A minibinder against an S-protein homolog from Telopea speciosissima

The target is S-protein homolog 24-like from Telopea speciosissima, or possibly one domain of it. Its site is a set of strands bordered by loops and a short helical stretch. All structures and binding outcomes described here come from computation, not from experiment.

Target sequence: MTVLVDQSSSKAATDLFDDSLFTASITNELGNDLNLNIHCQSNDTDLGKHLLPFDKVYSWNFKVKDQTRVFNYDVEWGNNVHAHFDAFVFSRDDFAVSYGTRAWWAKVDGLYSDTPDGLKLFYKWST

Starting binder, 64 residues: MEISEPQILSRDEIADIFIKELKAIKKNKKDPDAKRRKREVLAKARAFFRGSKKHEKIIKAFLQ

The two are predicted to dock like this:
């Protein structure tokens, strides 16, 4: 094998540590090897549908261009357990929150994220 | 780059990325920003390692 650059690791490191980019993520903490189906999109970009295995992290980076930028998740697991919510919205998630990061955790009782008072449940699942 | 392609990574893979970056910061002994860069990297690591005692322990070893 010729010497190959690890494209996935190299790109992830470049994006993760670029302080001009915002980092968004969601981690599957459902347990029991349950998969989380994820569809993330904004008004001008569709990031596609993905299957997120248990204990894996879905992550991307972007420039916050103005106060109107919004990304949302449609997520589903199990037997029609689902949620639709904002992965990122400027009024909630500006750079003053978590040093340019908005992370979500999907747990069996709902969607969690960080606040100044610790990890909190933001959204319950629908059926 | 406006929006990156999303990636799906294990916490082990992410930990390797963070460890590599923290080691690179440590090796650059004369970087006047090394302390700030280390602090920022560790703050971001929390977004990936919350809920995993294994990975939180690995990252805590670099707080010294």
């Amino acid at each position: 094998m010729t010497v190959l650059v690890d494209q996935s690791s190299s790109k992830a490191a470049t994006d993760l540590f670029d302080d001009s980019l915002f980092t968004a993520s969601i981690t599957n903490e459902l347990g029991n090897d349950l998969n989380l189906n994820i569809h993330c999109q904004s008004n001008d970009t569709d990031l596609g549908k993905h299957l997120l295995p248990f204990d894996k992290v879905y992550s991307w980076n972007f420039k916050v261009k103005d106060q109107t930028r919004v990304f949302n998740y449609d997520v589903e697991w199990g037997n029609n357990v689902h949620a639709h919510f904002d992965a990122f919205v400027f009024s909630r998630d500006d750079f003053a929150v978590s040093y340019g990061t908005r992370a979500w955790w999907a747990k069996v009782d709902g969607l969690y994220s960080d606040t100044p008072d610790g990890l909190k449940l933001f959204y319950k699942w629908s059926t | 780059m406006e929006i990156s392609e999303p990636q799906i990574l294990s916490r082990d893979e992410i930990a390797d990325i963070f460890i590599k970056e923290l080691k690179a910061i440590k090796k650059n002994k004369k970087d006047p920003d090394a302390k700030r860069r280390k602090r920022e990297v560790l703050a971001k690591a929390r977004a990936f390692f919350r809920g995993s005692k294994k990975h939180e322990k690995i990252i805590k070893a670099f707080l010294q």

The binder lays a short strand beside target Val57 to Ser59 and sets two helices against the neighbouring surface. Each mutant is built on the best design so far and compared with it.

Benchmarked against the starting design, the mutant with Glu2Met, Ile3Leu, Glu21Ile and Lys44Glu ranks far lower for predicted binding. It has no reliable pose, so its contacts are unknown. The original Glu2 pairs with target Lys65, and Lys44 hydrogen-bonds to target Thr23 and the Leu16 backbone. Removing one charge and reversing the other may contribute, but no edit is isolated. The starting design is kept.

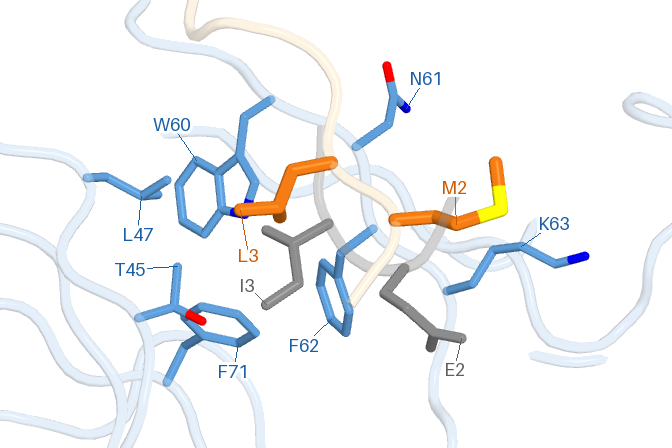
Ile3Leu and Glu2Met near target Thr45, Phe62, Lys63 and Phe71, with old side chains gray, new ones orange and target residues blue. Dashes in these pictures mark polar contacts in a single prediction; the discussion ignores those that don't recur across predictions.

When Glu2Trp, Glu5Tyr, Lys44Thr and Arg50Val are applied, binding should weaken. Trp2 lies against target Leu21, Asn61 and Phe62 but gives up the Lys65 salt bridge, while Tyr5 stays peripheral. The short Thr44 loses the lysine's hydrogen bonds, and Val50 retains target Trp105 without the Asp114 salt bridge. The polar losses plausibly outweigh the new packing, and the edits are dropped.

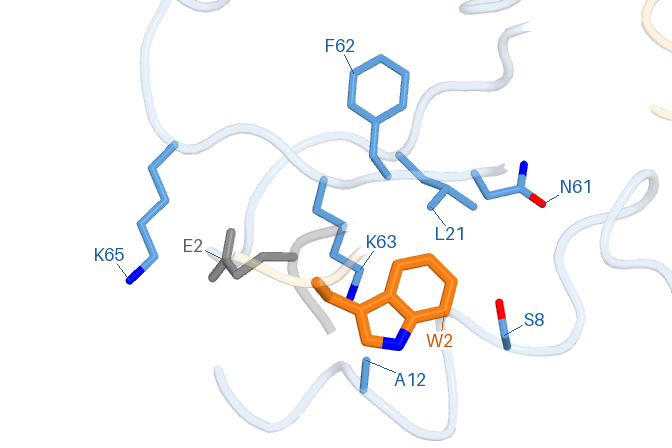
Glu2Trp beside target Leu21, Asn61, Phe62, Lys63 and Lys65.

Our model suggests that Met1Phe, Ser4Gln, Pro6Ile and Ile8Ser together severely hinder recognition of the target. Ile6 leaves the proline's place on target Leu47 and Tyr58 for Ala12, Leu16 and Ser59. In the binder's strand, Ser8 only grazes the Leu52 region that isoleucine covers. Phe1 finds no lasting partner, and Gln4 keeps just the backbone pairing with target Asn61. The segment appears to have slipped, and the mutant is set aside.

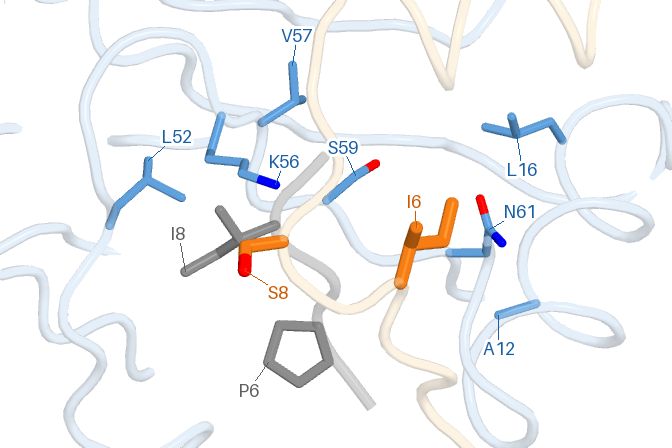
Pro6Ile and Ile8Ser near target Ala12, Leu16, Leu52 and Ser59, with the old binder laid onto the new pose.

Modelled next is Glu40Leu, which appears to enhance binding. Glu40, on the binder's second helix, sits close to the like charge of target Asp19. Leucine instead packs against Asp19 and Phe17, and binder Ala47 and Phe48 gain contact with target Thr101 and Ser59. The likely benefit is relief of repulsion combined with nonpolar cover for an aromatic ring. This becomes the best design so far.

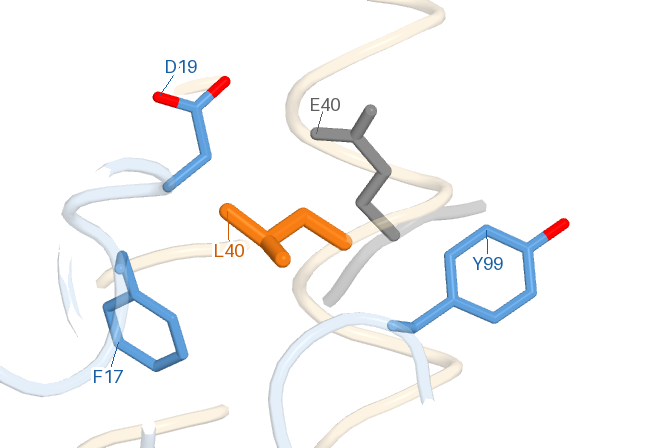
Glu40Leu with target Phe17, Asp19 and Tyr99.

If you make Ser4Arg, Ile8Gln, Lys44Arg and Arg46Tyr, predicted binding goes down. Arg4 forms a salt bridge with target Asp15, and Arg44 extends its hydrogen bonding to the target backbone at Asp18 and Leu21. However, Gln8 trades packing on target His50, Lys56 and Tyr58 for a bond to the Leu51 backbone, and Tyr46 has no steady partner. Added polar bonds may not repay lost packing. None of these edits is retained.

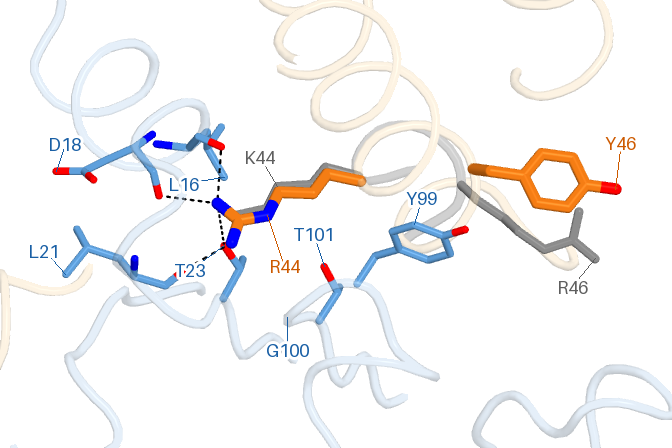
Lys44Arg and Arg46Tyr in the vicinity of target Leu16, Asp18, Leu21 and Thr23.

Set against the best design so far, the Phe48Trp mutant ranks far lower for predicted binding. Phe48, on the second helix, rests on target Leu16, Thr23, Val57 and Ser59. Tryptophan fills much the same place and reaches Ser25 and Thr101, but binder Lys44 loses target Thr23 and Thr101, and binder Ile8 loses Tyr58. The larger ring probably crowds a closely fitted site and displaces other contacts. Phenylalanine stays.

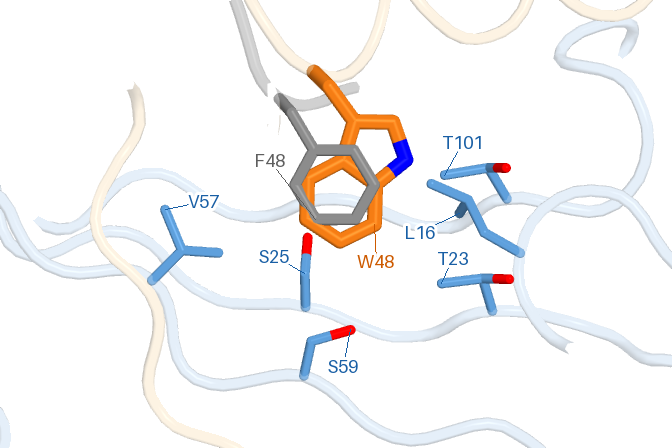
Phe48Trp among target Leu16, Thr23, Ser25, Val57, Ser59 and Thr101.

With Gly51Arg applied, binding should persist essentially unchanged. The glycine, in the loop after the second helix, makes no lasting contact. Arginine lies along target Trp105 and Leu119 and pairs with Glu29, but also approaches the positive Lys107. Attraction and repulsion may cancel, and the edit is not adopted here.

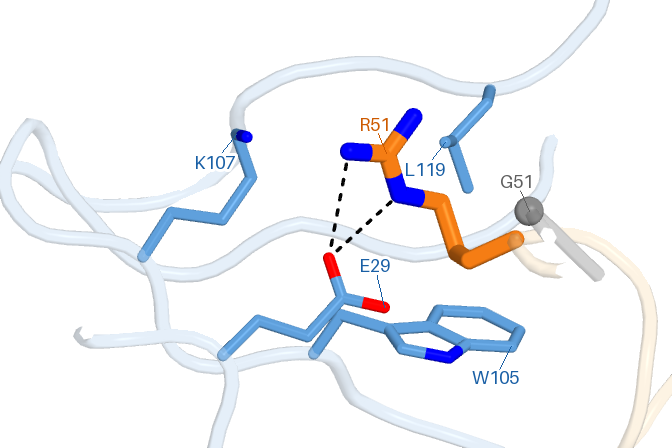
Gly51Arg with target Glu29, Trp105, Lys107 and Leu119.

The model suggests that Ser4Thr, Lys20Ala, Glu21Arg and Leu40Glu hinder recognition. Thr4 preserves the bonds to target Asn61, Arg21 still lies on target Phe17, and Ala20 gives up only a marginal contact. Glu40 restores the negative charge beside target Asp19 and loses Phe17. That reversal is the likeliest cause, given the earlier single edit at this position. Leu40 is kept and the mutant discarded.

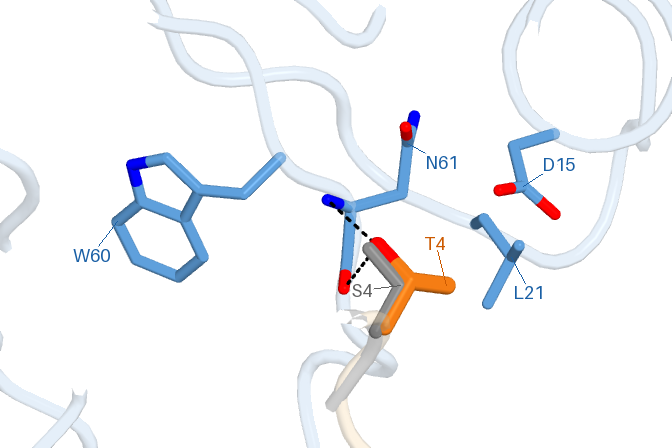
Ser4Thr next to target Asp15, Leu21, Trp60 and Asn61.

The combination of Ile3Thr, Ser4Tyr, Gln7Ile and Ser10Asp appears in the model to impair binding. Thr3 vacates the patch around target Thr45 and Phe71, and Tyr4 moves in, abandoning Asn61. Binder Glu2 also loses its backbone bond to target Lys63. Ile7 touches target Ala12 and Asp10 pairs with Lys56, but these gains apparently cannot offset the unpairing of the binder's N-terminus. The edits are dropped.

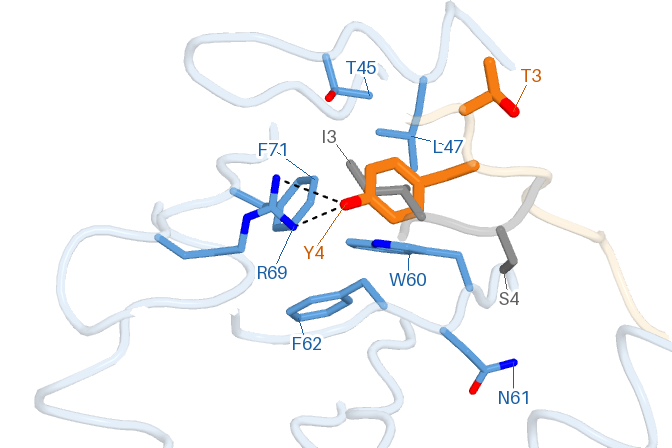
Ser4Tyr and Ile3Thr near target Thr45, Trp60, Asn61, Phe62 and Phe71.

If you make Lys20His, predicted binding stays about level. Lys20, on the first helix, only brushes target Ser9, and histidine makes no steady contact, so there seems little to lose. Lysine remains.

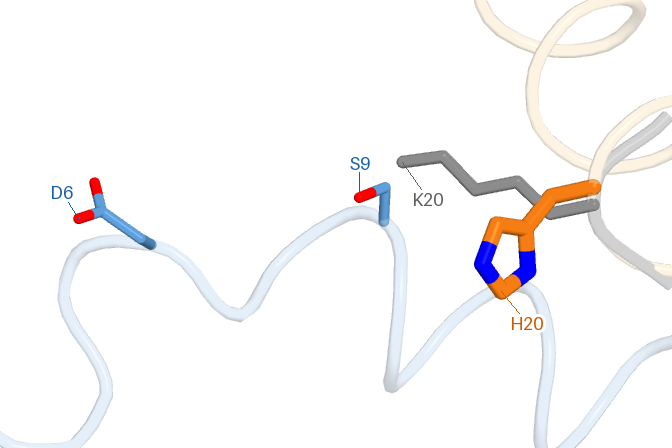
Lys20His with target Asp6 and Ser9.

Compared with the best design so far, the Glu5Met mutant ranks about equally for predicted binding. Both side chains in this loop position merely skim target Ser59 and Trp60. A nonpolar group presumably gains little without a surface to bury against, and the edit is not kept.

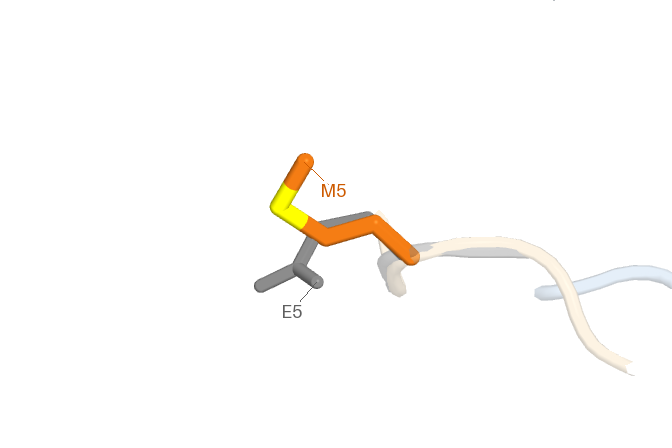
Glu5Met, with no target residue close enough to be drawn.

When Pro6Arg, Gln7Phe, Ser10Arg and Phe48Leu are applied, binding should weaken sharply. Arg6 retains target Leu47 and Tyr58, Phe7 spreads over the target helix from Ser9 to Leu16, and Arg10 stays on Lys56. Leu48, however, keeps Leu16 while losing target Thr23, Val57 and Ser59. An underfilled site is a reasonable explanation, although the accompanying edits prevent a firm assignment. The mutant is set aside.

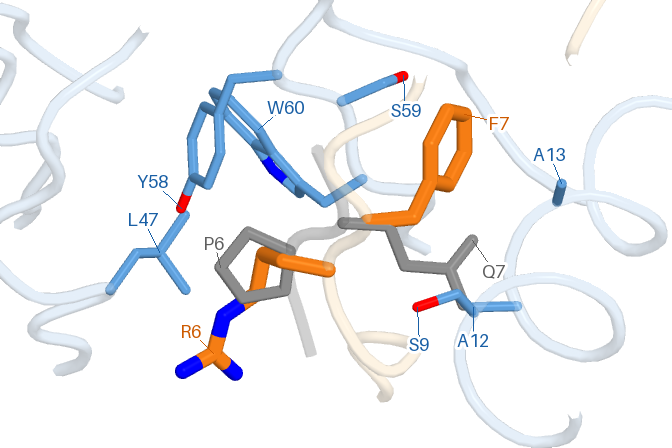
Gln7Phe and Pro6Arg with target Ser9, Ala12, Ala13, Leu47 and Tyr58.

Our model suggests that Glu21Leu has little effect on recognition. Either side chain on the first helix touches target Phe17. Binder Ile14 gains contact with that ring while binder Leu40 loses it, so packing seems redistributed rather than improved. Glutamate stays.

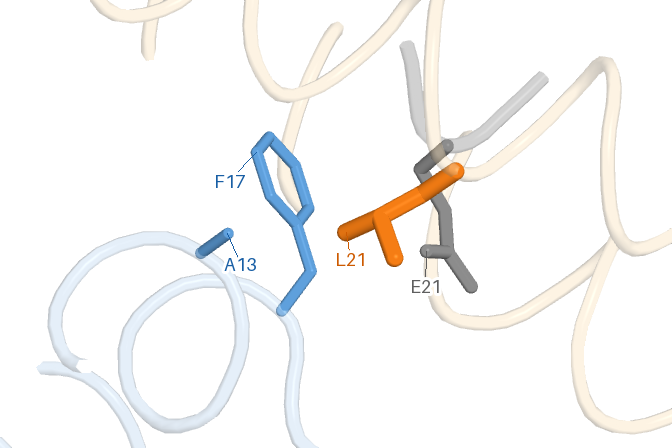
Glu21Leu beside target Ala13 and Phe17.

Modelling Gln7Ser appears to leave binding unaffected. This strand residue pairs with target Ser59 through its backbone, which serine preserves while adding another hydrogen bond to Ser59. The main chain seems to do the work here, and the edit is not adopted.

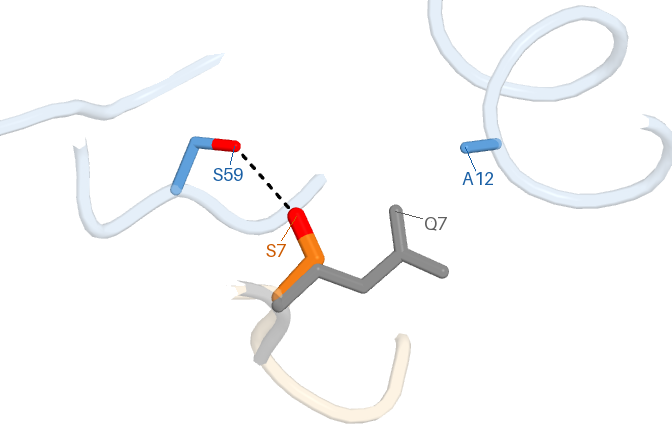
Gln7Ser with target Ala12 and Ser59.

If you make Arg11Lys, Gly51Arg, Glu56Gln and Phe62Ala, predicted binding goes up. Lys11, on the first helix, keeps the salt bridges to target Glu29 and Asp55. Arg51 again reaches target Glu29, Trp105 and Leu119, and binder Lys44 gains a bond to the target Leu21 backbone. Positions 56 and 62, on the third helix, have no steady target contact before or after. Since Gly51Arg alone makes little difference, the contacts do not explain the gain. The whole set is carried into the new best design so far.

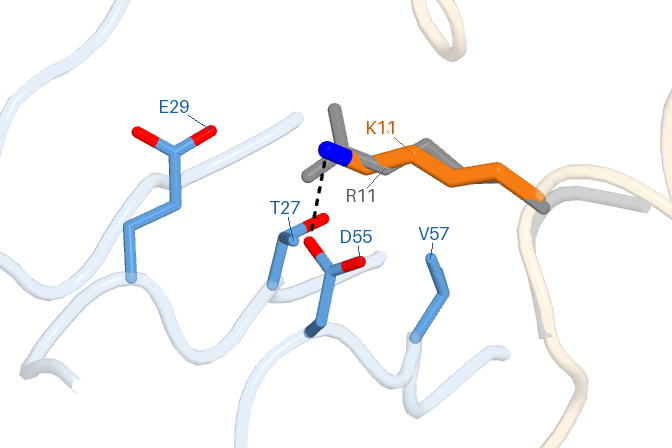
Arg11Lys near target Thr27, Glu29, Asp55 and Val57.

Benchmarked against this design, the Arg50Ile mutant ranks about the same for predicted binding. Isoleucine in this loop still lies against target Trp105 and Asp114, but gives up the Asp114 salt bridge and the contact with Leu119. That ion pair thus seems dispensable, perhaps because water competes for it. Arginine is retained.

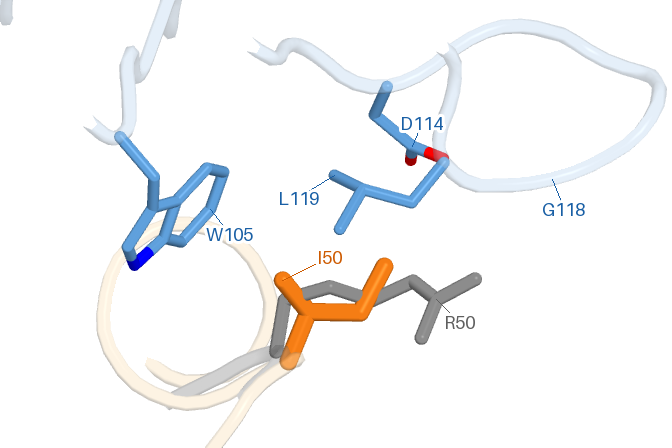
Arg50Ile with target Trp105, Asp114, Gly118 and Leu119.

When Lys11Arg is applied, binding should hold steady. Either residue bridges target Glu29 and Asp55, although binder Arg50 now loses target Leu119. The acidic pair seems to accept both positive side chains, which also argues against crediting Arg11Lys for the earlier gain. Lysine stays.

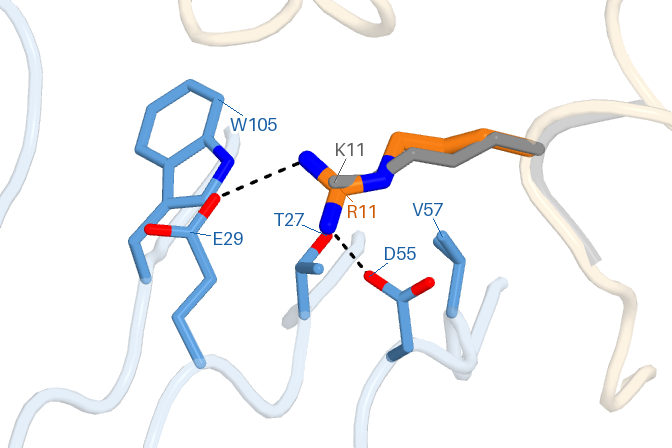
Lys11Arg beside target Thr27, Glu29, Asp55 and Val57.

The model suggests that Leu9Lys scarcely affects recognition. The strand's backbone bond to target Val57 survives, while binder Leu40 and Lys44 shed some contacts without evident cost. As at position 7, main-chain pairing appears to matter more than the side chain. The edit is not kept.

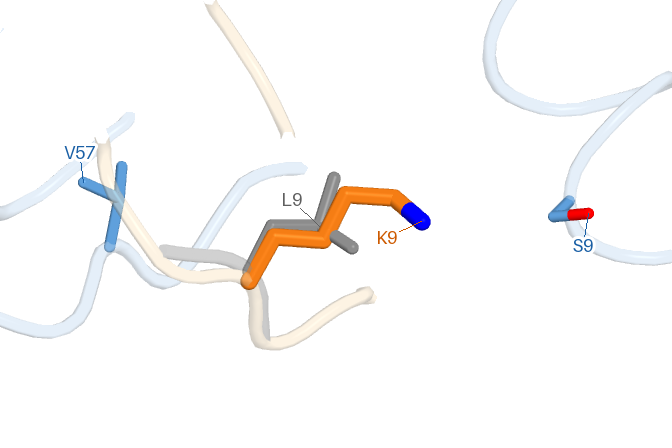
Leu9Lys with target Ser9 and Val57.

Modelled together, Pro6Thr, Ile8Met, Leu40Val and Val41Ala appear to impair binding. Thr6 holds the proline's contacts and adds target Trp60, but Met8 shifts toward target Leu51 and away from Lys56 and Tyr58. Val40 no longer reaches target Phe17, which the smaller Ala41 still touches. Looser packing in either region could be responsible, and the edits are dropped.

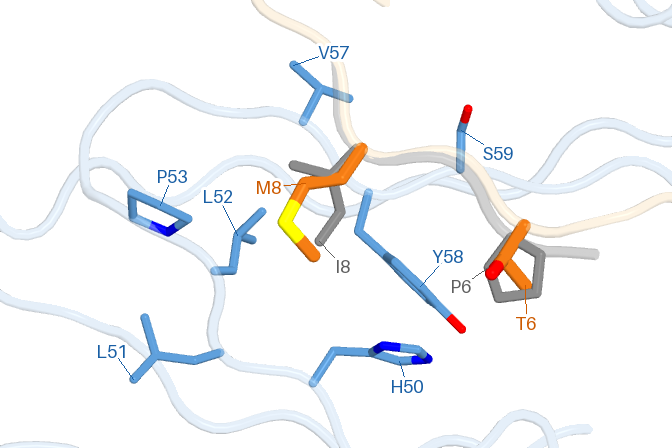
Ile8Met and Pro6Thr near target His50, Leu51, Leu52 and Tyr58.

The best design overall carries Arg11Lys, Glu40Leu, Gly51Arg, Glu56Gln and Phe62Ala. Its modelled interface is confident, and it ranks far above the start for predicted binding.

Final binder: MEISEPQILSKDEIADIFIKELKAIKKNKKDPDAKRRKRLVLAKARAFFRRSKKHQKIIKAALQ

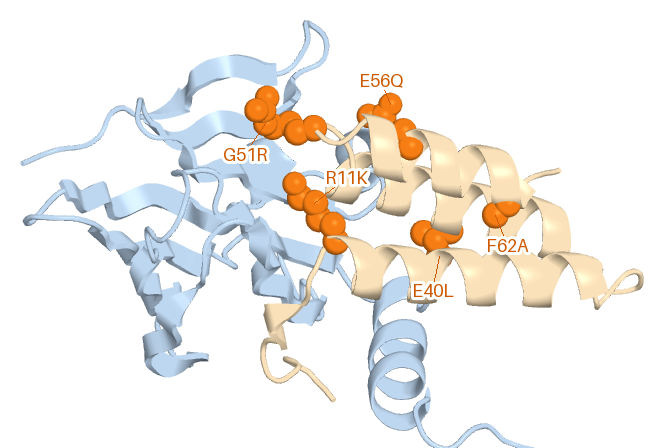
The whole final complex, with the target pale blue, the binder pale orange and side chains that differ from the start as orange spheres.

The predictions favor a binder whose backbone at positions 2, 4, 7 and 9 pairs with target Lys63, Asn61, Ser59 and Val57. Side chains at 7 and 9 can vary. Nonpolar Ile3, Pro6 and Ile8 appear to seat this segment, though they are only ever changed alongside other residues.

On the helices, the clearest predicted preferences are phenylalanine at 48, over target Leu16 and Val57, and leucine at 40, joining binder Ile17, Phe18 and Val41 around target Phe17. The favored designs also keep Lys44 to donate hydrogen bonds near target Thr23, and lysine or arginine at 11 facing target Glu29 and Asp55. Position 50 accepts arginine or isoleucine against target Trp105, while the substitutions tried singly at 5, 20, 21 and 51 make little difference. The predictions argue against an acid beside target Asp19, a bulkier ring at 48, and new contacts gained at the expense of the strand's pairing and packing.